Target: AHH domain-containing protein from Rhodanobacteraceae (possibly a single domain of it)

Target sequence: MTKEVAANKGDPFKKFGTHSADMRVALNQINPALAYKVGNMEWLNQVKQGIRYENGETISELSERMFLVAAMVELATSHDPSKVLASNMKAAGDPKPEGETEAHHIVAFKAQGAHASRRLLFRWRVAINDKDNGVHLPAFKRSVVVSIPDALKHRPVHTDVYHMAVFRRLDTYAKTDGTDTAVGREALKSIKRKILNGTFPYLREHQR

Starting minibinder: MSEEVKQLVEAAEKDDFEKIFGILLQIGNDEIREFKKIVEKKYEEAGDDPDKKEIAIAALYMANFVLKQNQ

Modelled complex:
Amino acid sequence: MTKEVAANKGDPFKKFGTHSADMRVALNQINPALAYKVGNMEWLNQVKQGIRYENGETISELSERMFLVAAMVELATSHDPSKVLASNMKAAGDPKPEGETEAHHIVAFKAQGAHASRRLLFRWRVAINDKDNGVHLPAFKRSVVVSIPDALKHRPVHTDVYHMAVFRRLDTYAKTDGTDTAVGREALKSIKRKILNGTFPYLREHQR
Amino acid sequence: MSEEVKQLVEAAEKDDFEKIFGILLQIGNDEIREFKKIVEKKYEEAGDDPDKKEIAIAALYMANFVLKQNQ
């Protein structure tokens, strides 16, 4: 076995432009004691950068476990998640439409009722601010947005019924394949279509 | 060992990083450092088992993250 990260140029942190996945592979293959030392603060910052968004889409080479850890750290450290989500959607060709709209996380960023859904999303390697976890909605019950006339309104949608409905639909897709990213993206797109055409449940199901 | 640190160790054994993170955010730095010492020992004891080593690295990562946030 080759035995050192230094075979790739001296400073292992600098030679990894994308950081954490490449670094984990090098460390585990070459020096397990160094992998232990990577728990220091400098490495923590570089592992945090191991999830990125390119054209709004989640990019990461982290293991399943490390992706879950990094994705949870994003939840705890994101300063303005709606702004990040909207930026990713714009980069993917889905900019904010004309009118009074807000970017909505299909799987909620904070809500306790979305906990299980977030776990499914991260197993599919889709981070919380991915373009496919976003949809532009009219902000308020009274908001009228010509381009999305049938869409649910953002502020009223945040209910326990909604979060349960999201989970049930994601879980159906997860039973087909709980790790294939394409399956997760299709599940999110399925929910997005129903939100945009006004048919996704968020009331009345609460009592059932 | 406090009850919270015992719960952290048990969660790590079950690969339950959501529970680890939840507990770490609620306890003091001395308890986090105690957990870190236990995980460091488990890392050394893992030998050539890459899955056990990765669990230990992930737990150390989360613990160090929370310690930084508490400063």

All structures and mutation effects here are computed predictions, not measurements.

## Design 1: L60Y

L60Y is predicted to weaken binding. In the starting binder, L60 sits on helix 4 and rests against the target's Y36. The larger tyrosine may not fit there, but the mutant has no reliable docked structure in which to check. The starting design remains the current lead.

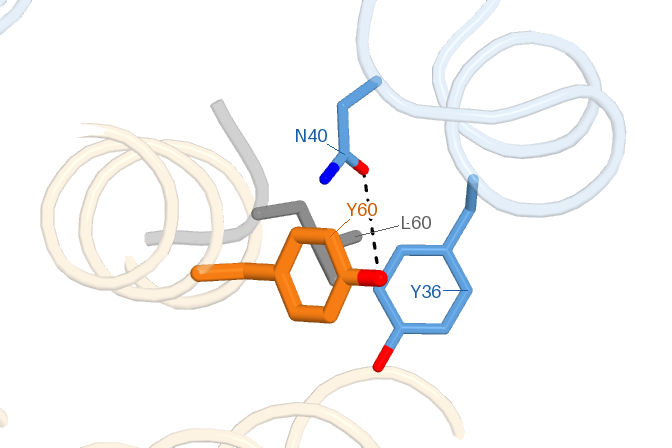
L60Y near Y36 and N40, with the old side chain in gray, the new one in orange and target residues in blue. Only one of the repeated predictions is pictured each time, with dashes for its possible hydrogen bonds; the text follows the consensus of the predictions, so the two can differ.

## Design 2: E44V and M62L

With E44V and M62L, the design is expected to be a stronger binder, and it becomes the current lead. Position 44, on helix 3, makes no consistent target contact as either residue. On helix 4, L62 keeps methionine's contact with the target's V69, and the binder shifts. A less flexible hydrophobic side chain may suit that spot, though this pair cannot separate the two effects.

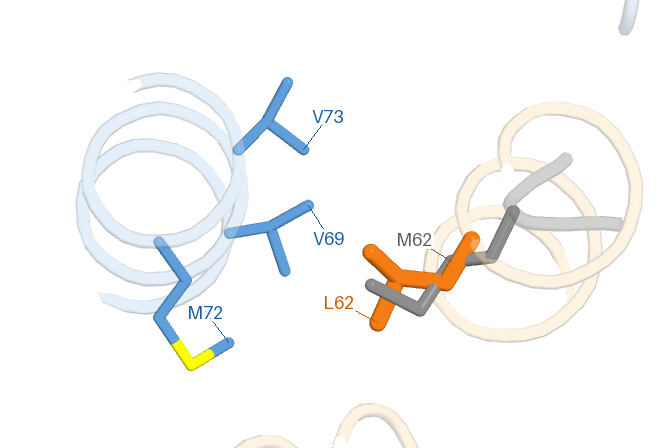
M62L beside the target's V69, M72 and V73.

## Design 3: F17M

The calculation favors F17M, which is carried forward. On helix 2, methionine lies against the target's R65 and V69, just as phenylalanine does. A flexible chain might settle between them more easily than a rigid ring, but the unchanged contacts do not explain the gain.

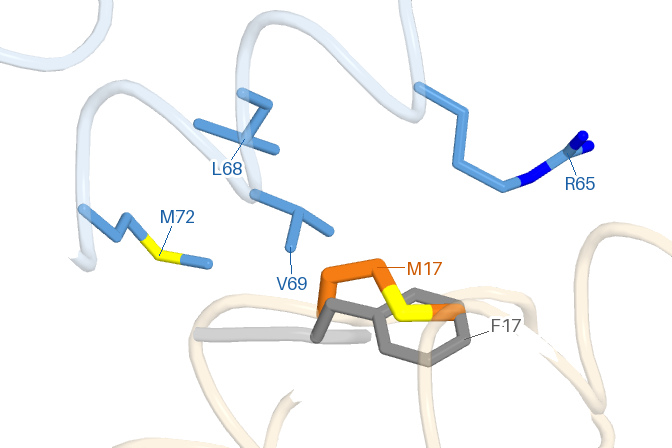
F17M with the target's R65, L68, V69 and M72.

## Design 4: L60Q and L62V

L60Q and L62V together are predicted to weaken binding greatly, so neither is kept. Q60 stays against the target's Y36, hydrogen bonds to it and also reaches N40, while the binder's I57 picks up target G39. However, L62 touches both V69 and M72 of the target in the current lead, and the shorter valine reaches only V69. That lost hydrophobic contact is a plausible cost, although Q60 could also be responsible.

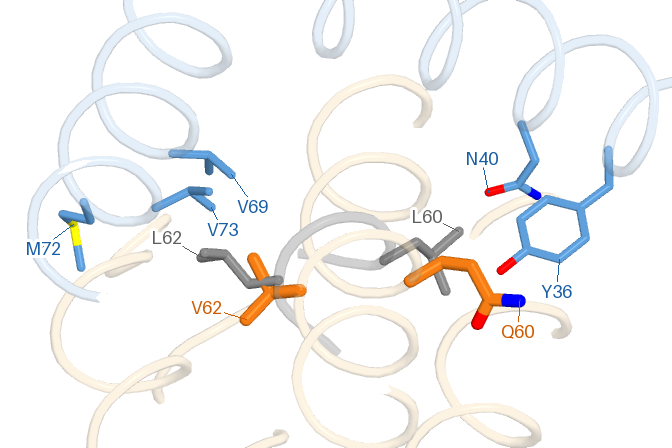
L60Q and L62V with the target's Y36, N40, V69, M72 and V73.

## Design 5: Y43N and A58V

The design carrying Y43N and A58V is expected to be a much weaker binder and is dropped. In the current lead, the binder's Y43 leans on target Y36, and its A58 nestles against target R65 and M66. No dependable complex emerges for the mutant. Either removing the ring or crowding the alanine site could account for this.

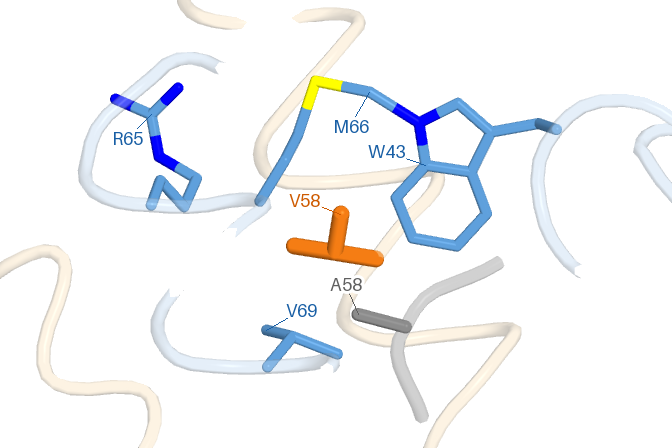
A58V among the target's W43, R65, M66 and V69.

## Design 6: E54Q

E54Q is strongly disfavored by the calculation. The binder's E54, on helix 4, forms a salt bridge with target R65, hydrogen bonds to S63 and lies against M66. Glutamine retains only a hydrogen bond to R65. The binder also moves, and its E40 and L60 lose touch with target Y36. Since the two side chains are nearly the same shape, the negative charge is probably what matters. E54 stays.

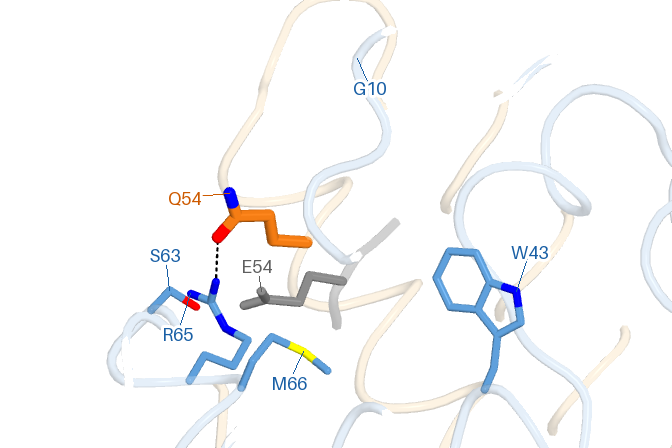
E54Q with the target's G10, W43, S63, R65 and M66.

## Design 7: F21K

F21K is predicted to weaken binding sharply and is discarded. From helix 2, F21 covers the target's M72 and A76. Lysine still touches M72 and hydrogen bonds to its backbone, but it loses A76. One hydrogen bond seems poor compensation for replacing a broad nonpolar ring with a charged chain on a hydrophobic surface.

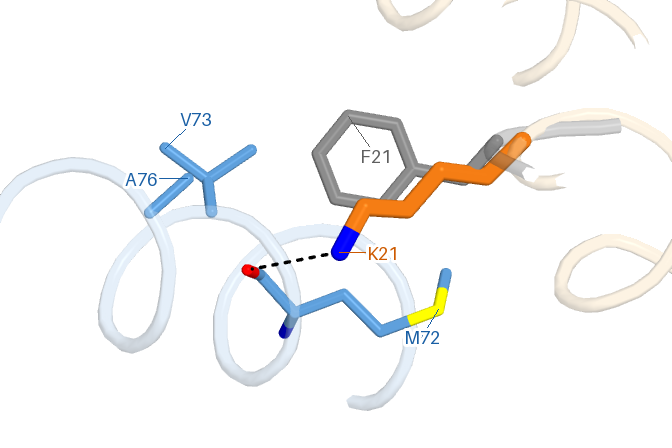
F21K facing the target's M72, V73 and A76.

## Design 8: D51L

D51L is expected to make a far weaker binder, leaving the current lead in place. The aspartate on helix 4 supplies another salt bridge to target R65, which leucine only grazes. The binder's E54 also loses its contact with target M66. As with E54Q, removing an acid beside this arginine appears costly, even with other acids nearby.

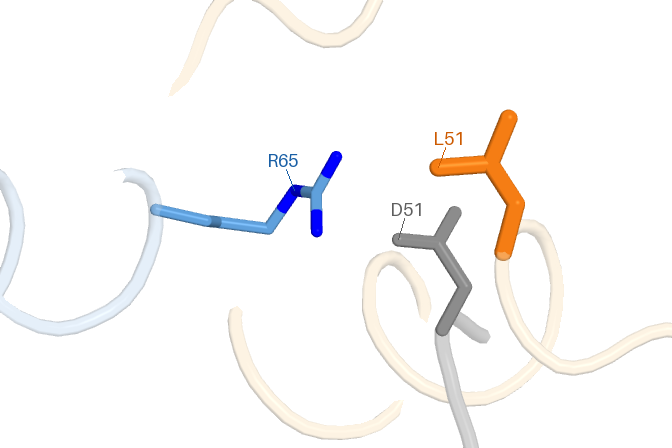
D51L next to the target's R65.

## Design 9: Q69M

Q69M leaves predicted binding about the same and is not adopted. Near the end of helix 4, Q69 just brushes the target's A76, and methionine finds no lasting partner. The binder's L60 also slips off target Y36, with no apparent penalty. Extra hydrophobicity probably offers little where the side chain hardly reaches the target.

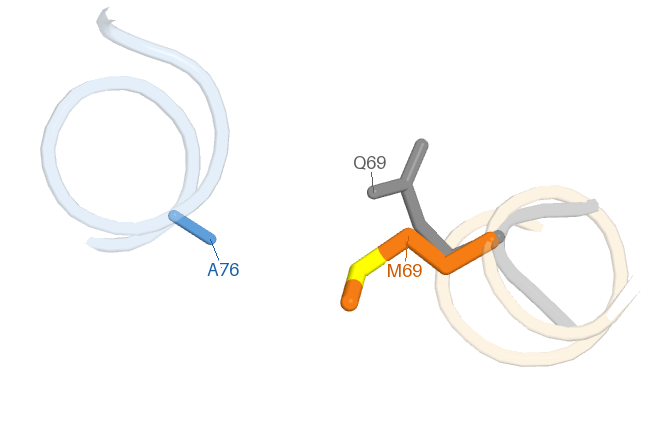
Q69M near the target's A76, with the old binder superimposed on the new pose.

## Design 10: A58I

The calculation heavily disfavors A58I, so alanine stays. A58 fits against the target's R65 and M66, and with isoleucine the binder has no convincing placement. Helix 4 likely approaches too closely here for a branched side chain. That would also fit design 5, although Y43N is never tested alone.

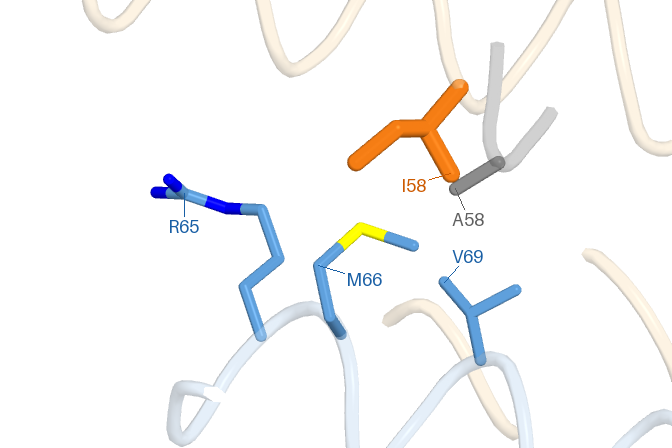
A58I against the target's R65, M66 and V69.

## Design 11: Y61V

Y61V is predicted to strengthen binding and gives the new current lead. The tyrosine on helix 4 spans the target's L44, V47, V69 and V73, whereas valine rests on target W43 in a shifted pose. A compact nonpolar residue may let the helix seat better, even though it touches fewer residues.

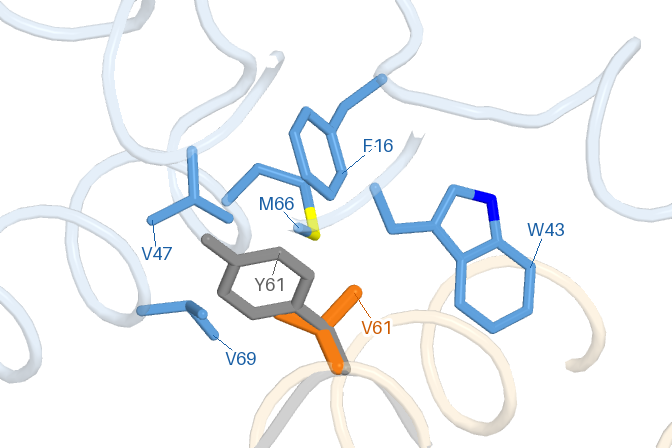
Y61V with the target's F16, W43, V47, M66 and V69, the old binder overlaid on the new pose.

## Design 12: D16V and F65Y

Combining D16V with F65Y gives what is expected to be a much weaker binder, and both are left behind. The binder's loop residue D16 only skims target R119, and valine makes no regular contact. On helix 4, F65 touches the target's L44, V73, A76 and T77; tyrosine keeps the last three but loses L44 as the binder moves. The added hydroxyl may be awkward there, or valine may disturb the loop.

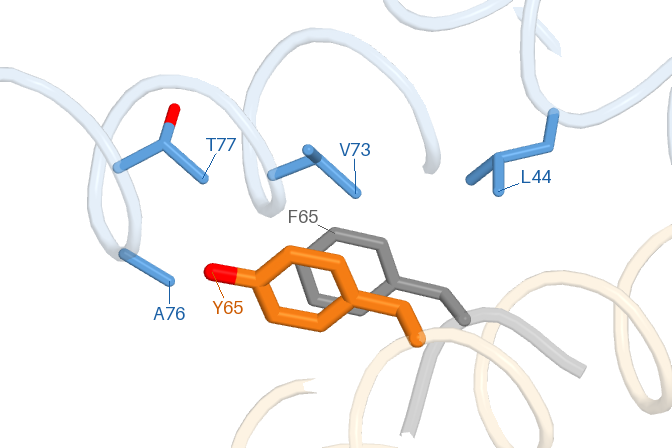
F65Y among the target's L44, V73, A76 and T77.

## Design 13: F65H

F65H makes little difference to predicted binding, and the current lead keeps phenylalanine. Histidine holds on to the target's L44 and V73 but gives up A76 and T77, while the binder's V61 gains target V69. A smaller, more polar ring seems acceptable, so polarity at position 65 is unlikely to explain design 12 by itself.

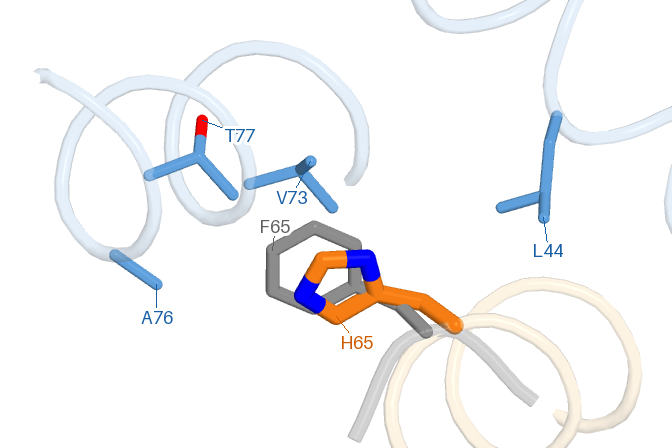
F65H beside the target's L44, V73, A76 and T77.

## Design 14: E54H

E54H is predicted to weaken binding severely and is not retained. It removes the glutamate that engages the target's S63, R65 and M66, and no well-defined complex results. Histidine, like glutamine, can hydrogen bond but lacks a negative charge, which again points to the salt bridge.

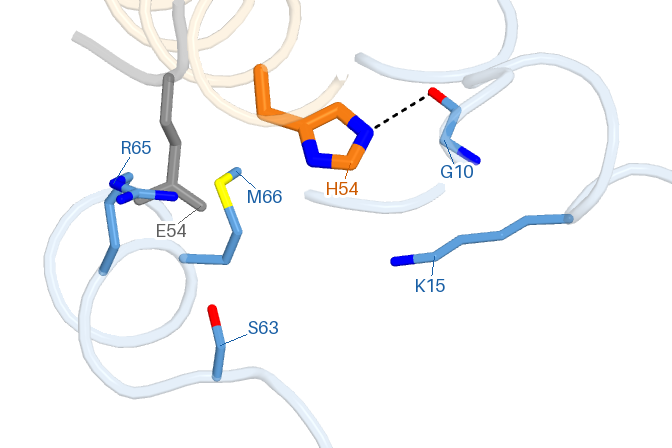
E54H with the target's G10, K15, S63, R65 and M66.

## Design 15: V61E

V61E is disfavored by the calculation, so valine stays. The binder shifts, and position 61 trades the target's W43 for V47 and V69. Both are hydrophobic, so the carboxylate probably gives up water without gaining a charged partner.

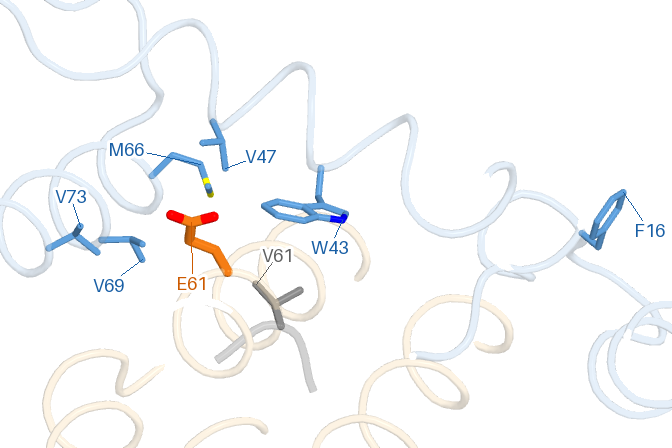
V61E amid the target's F16, W43, V47, M66, V69 and V73.

## Design 16: V44E

V44E, which restores the starting residue, is expected to give a stronger binder and becomes the current lead. V44 only just reaches target V25, and glutamate has no persistent contact, but the binder's neighboring Y43 now meets target W43. The benefit may be indirect, since glutamate suits an exposed helix better than valine does. It also hints that M62L drove the gain in design 2, though the surrounding sequence has since changed.

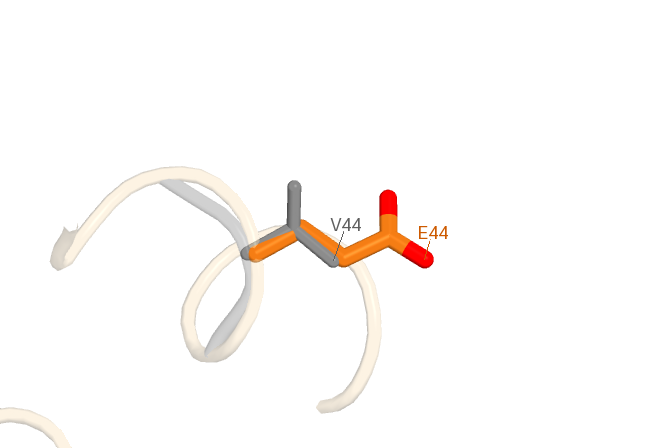
V44E, with the old binder superimposed on the new pose and no target residue near enough to draw.

## Design 17: L62K

The calculation strongly disfavors L62K, and leucine is kept. L62 lies on the target's V69 and M72, while the lysine mutant cannot be placed with confidence. Burying a charge against these nonpolar side chains is the likely problem.

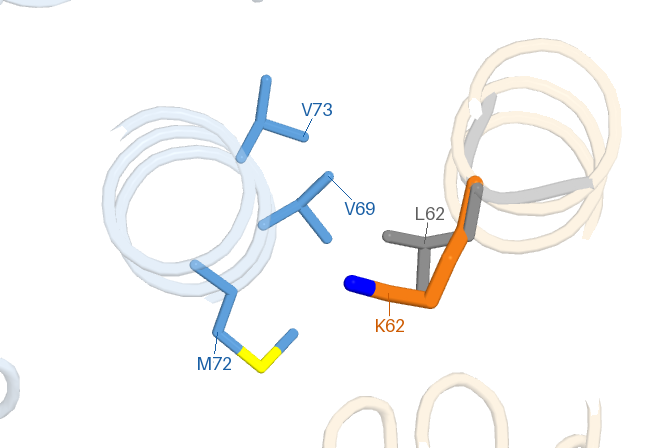
L62K near the target's V69, M72 and V73, with the mutant overlaid on the earlier design's pose.

## Design 18: L25K

Predicted binding is essentially unchanged by L25K, which is not carried forward. Neither side chain at this helix 2 position makes a sustained target contact. That probably explains why lysine is tolerated here, unlike at positions 21 and 62.

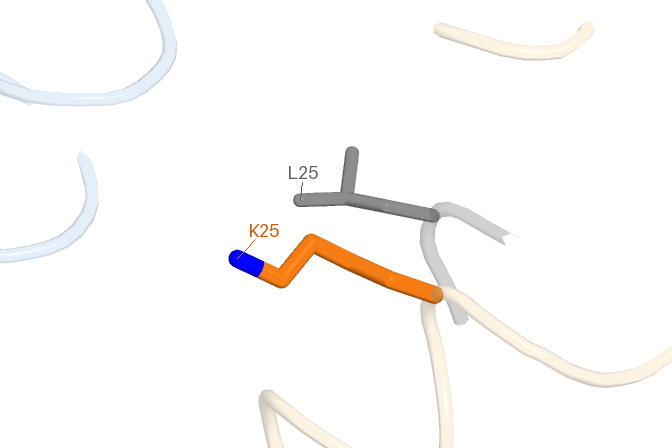
L25K, with no target residue close enough to be shown.

## What the predictions favor

The best overall is design 16, which differs from the start by F17M, Y61V and M62L. It is expected to be a far stronger binder than the starting design, and its interface is predicted with confidence.

Final sequence: MSEEVKQLVEAAEKDDMEKIFGILLQIGNDEIREFKKIVEKKYEEAGDDPDKKEIAIAALVLANFVLKQNQ

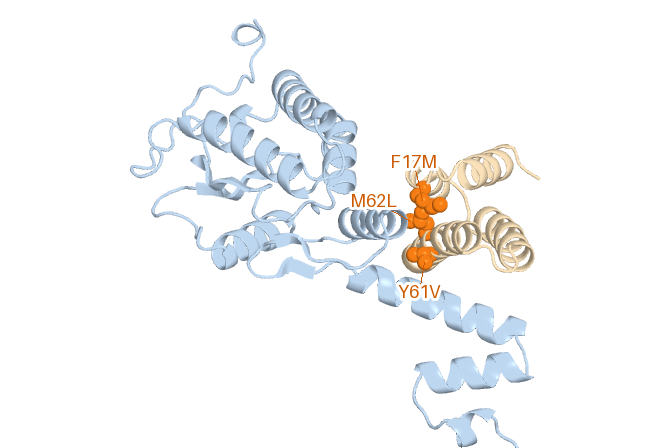
The final complex, with the target in pale blue, the binder in pale orange and side chains that differ from the start as orange spheres.

The predictions favor negative charge around the target's R65. The binder's D15, D51 and E54 all form salt bridges to it, and every tested replacement of D51 or E54 is strongly disfavored. Binder E18 adds a salt bridge to target R119 and a hydrogen bond to H115, though it is never varied.

Next to that, the target's V69, M72 and A76 call for nonpolar cover, supplied by the binder's M17, F21 and L62. Fit appears to count for more than bulk. Binder position 58 does best as alanine against target R65 and M66, and position 61 as valine, which in the final complex touches target W43, L44 and V47. Position 65 accepts phenylalanine or histidine against target L44 and V73.

The calculations argue against neutralizing the acids at binder positions 51 and 54, enlarging A58, putting tyrosine at 60, or placing a charge at 21, 61 or 62. Away from the interface, they prefer glutamate to valine at 44 and are indifferent to the mutations tried at 25 and 69.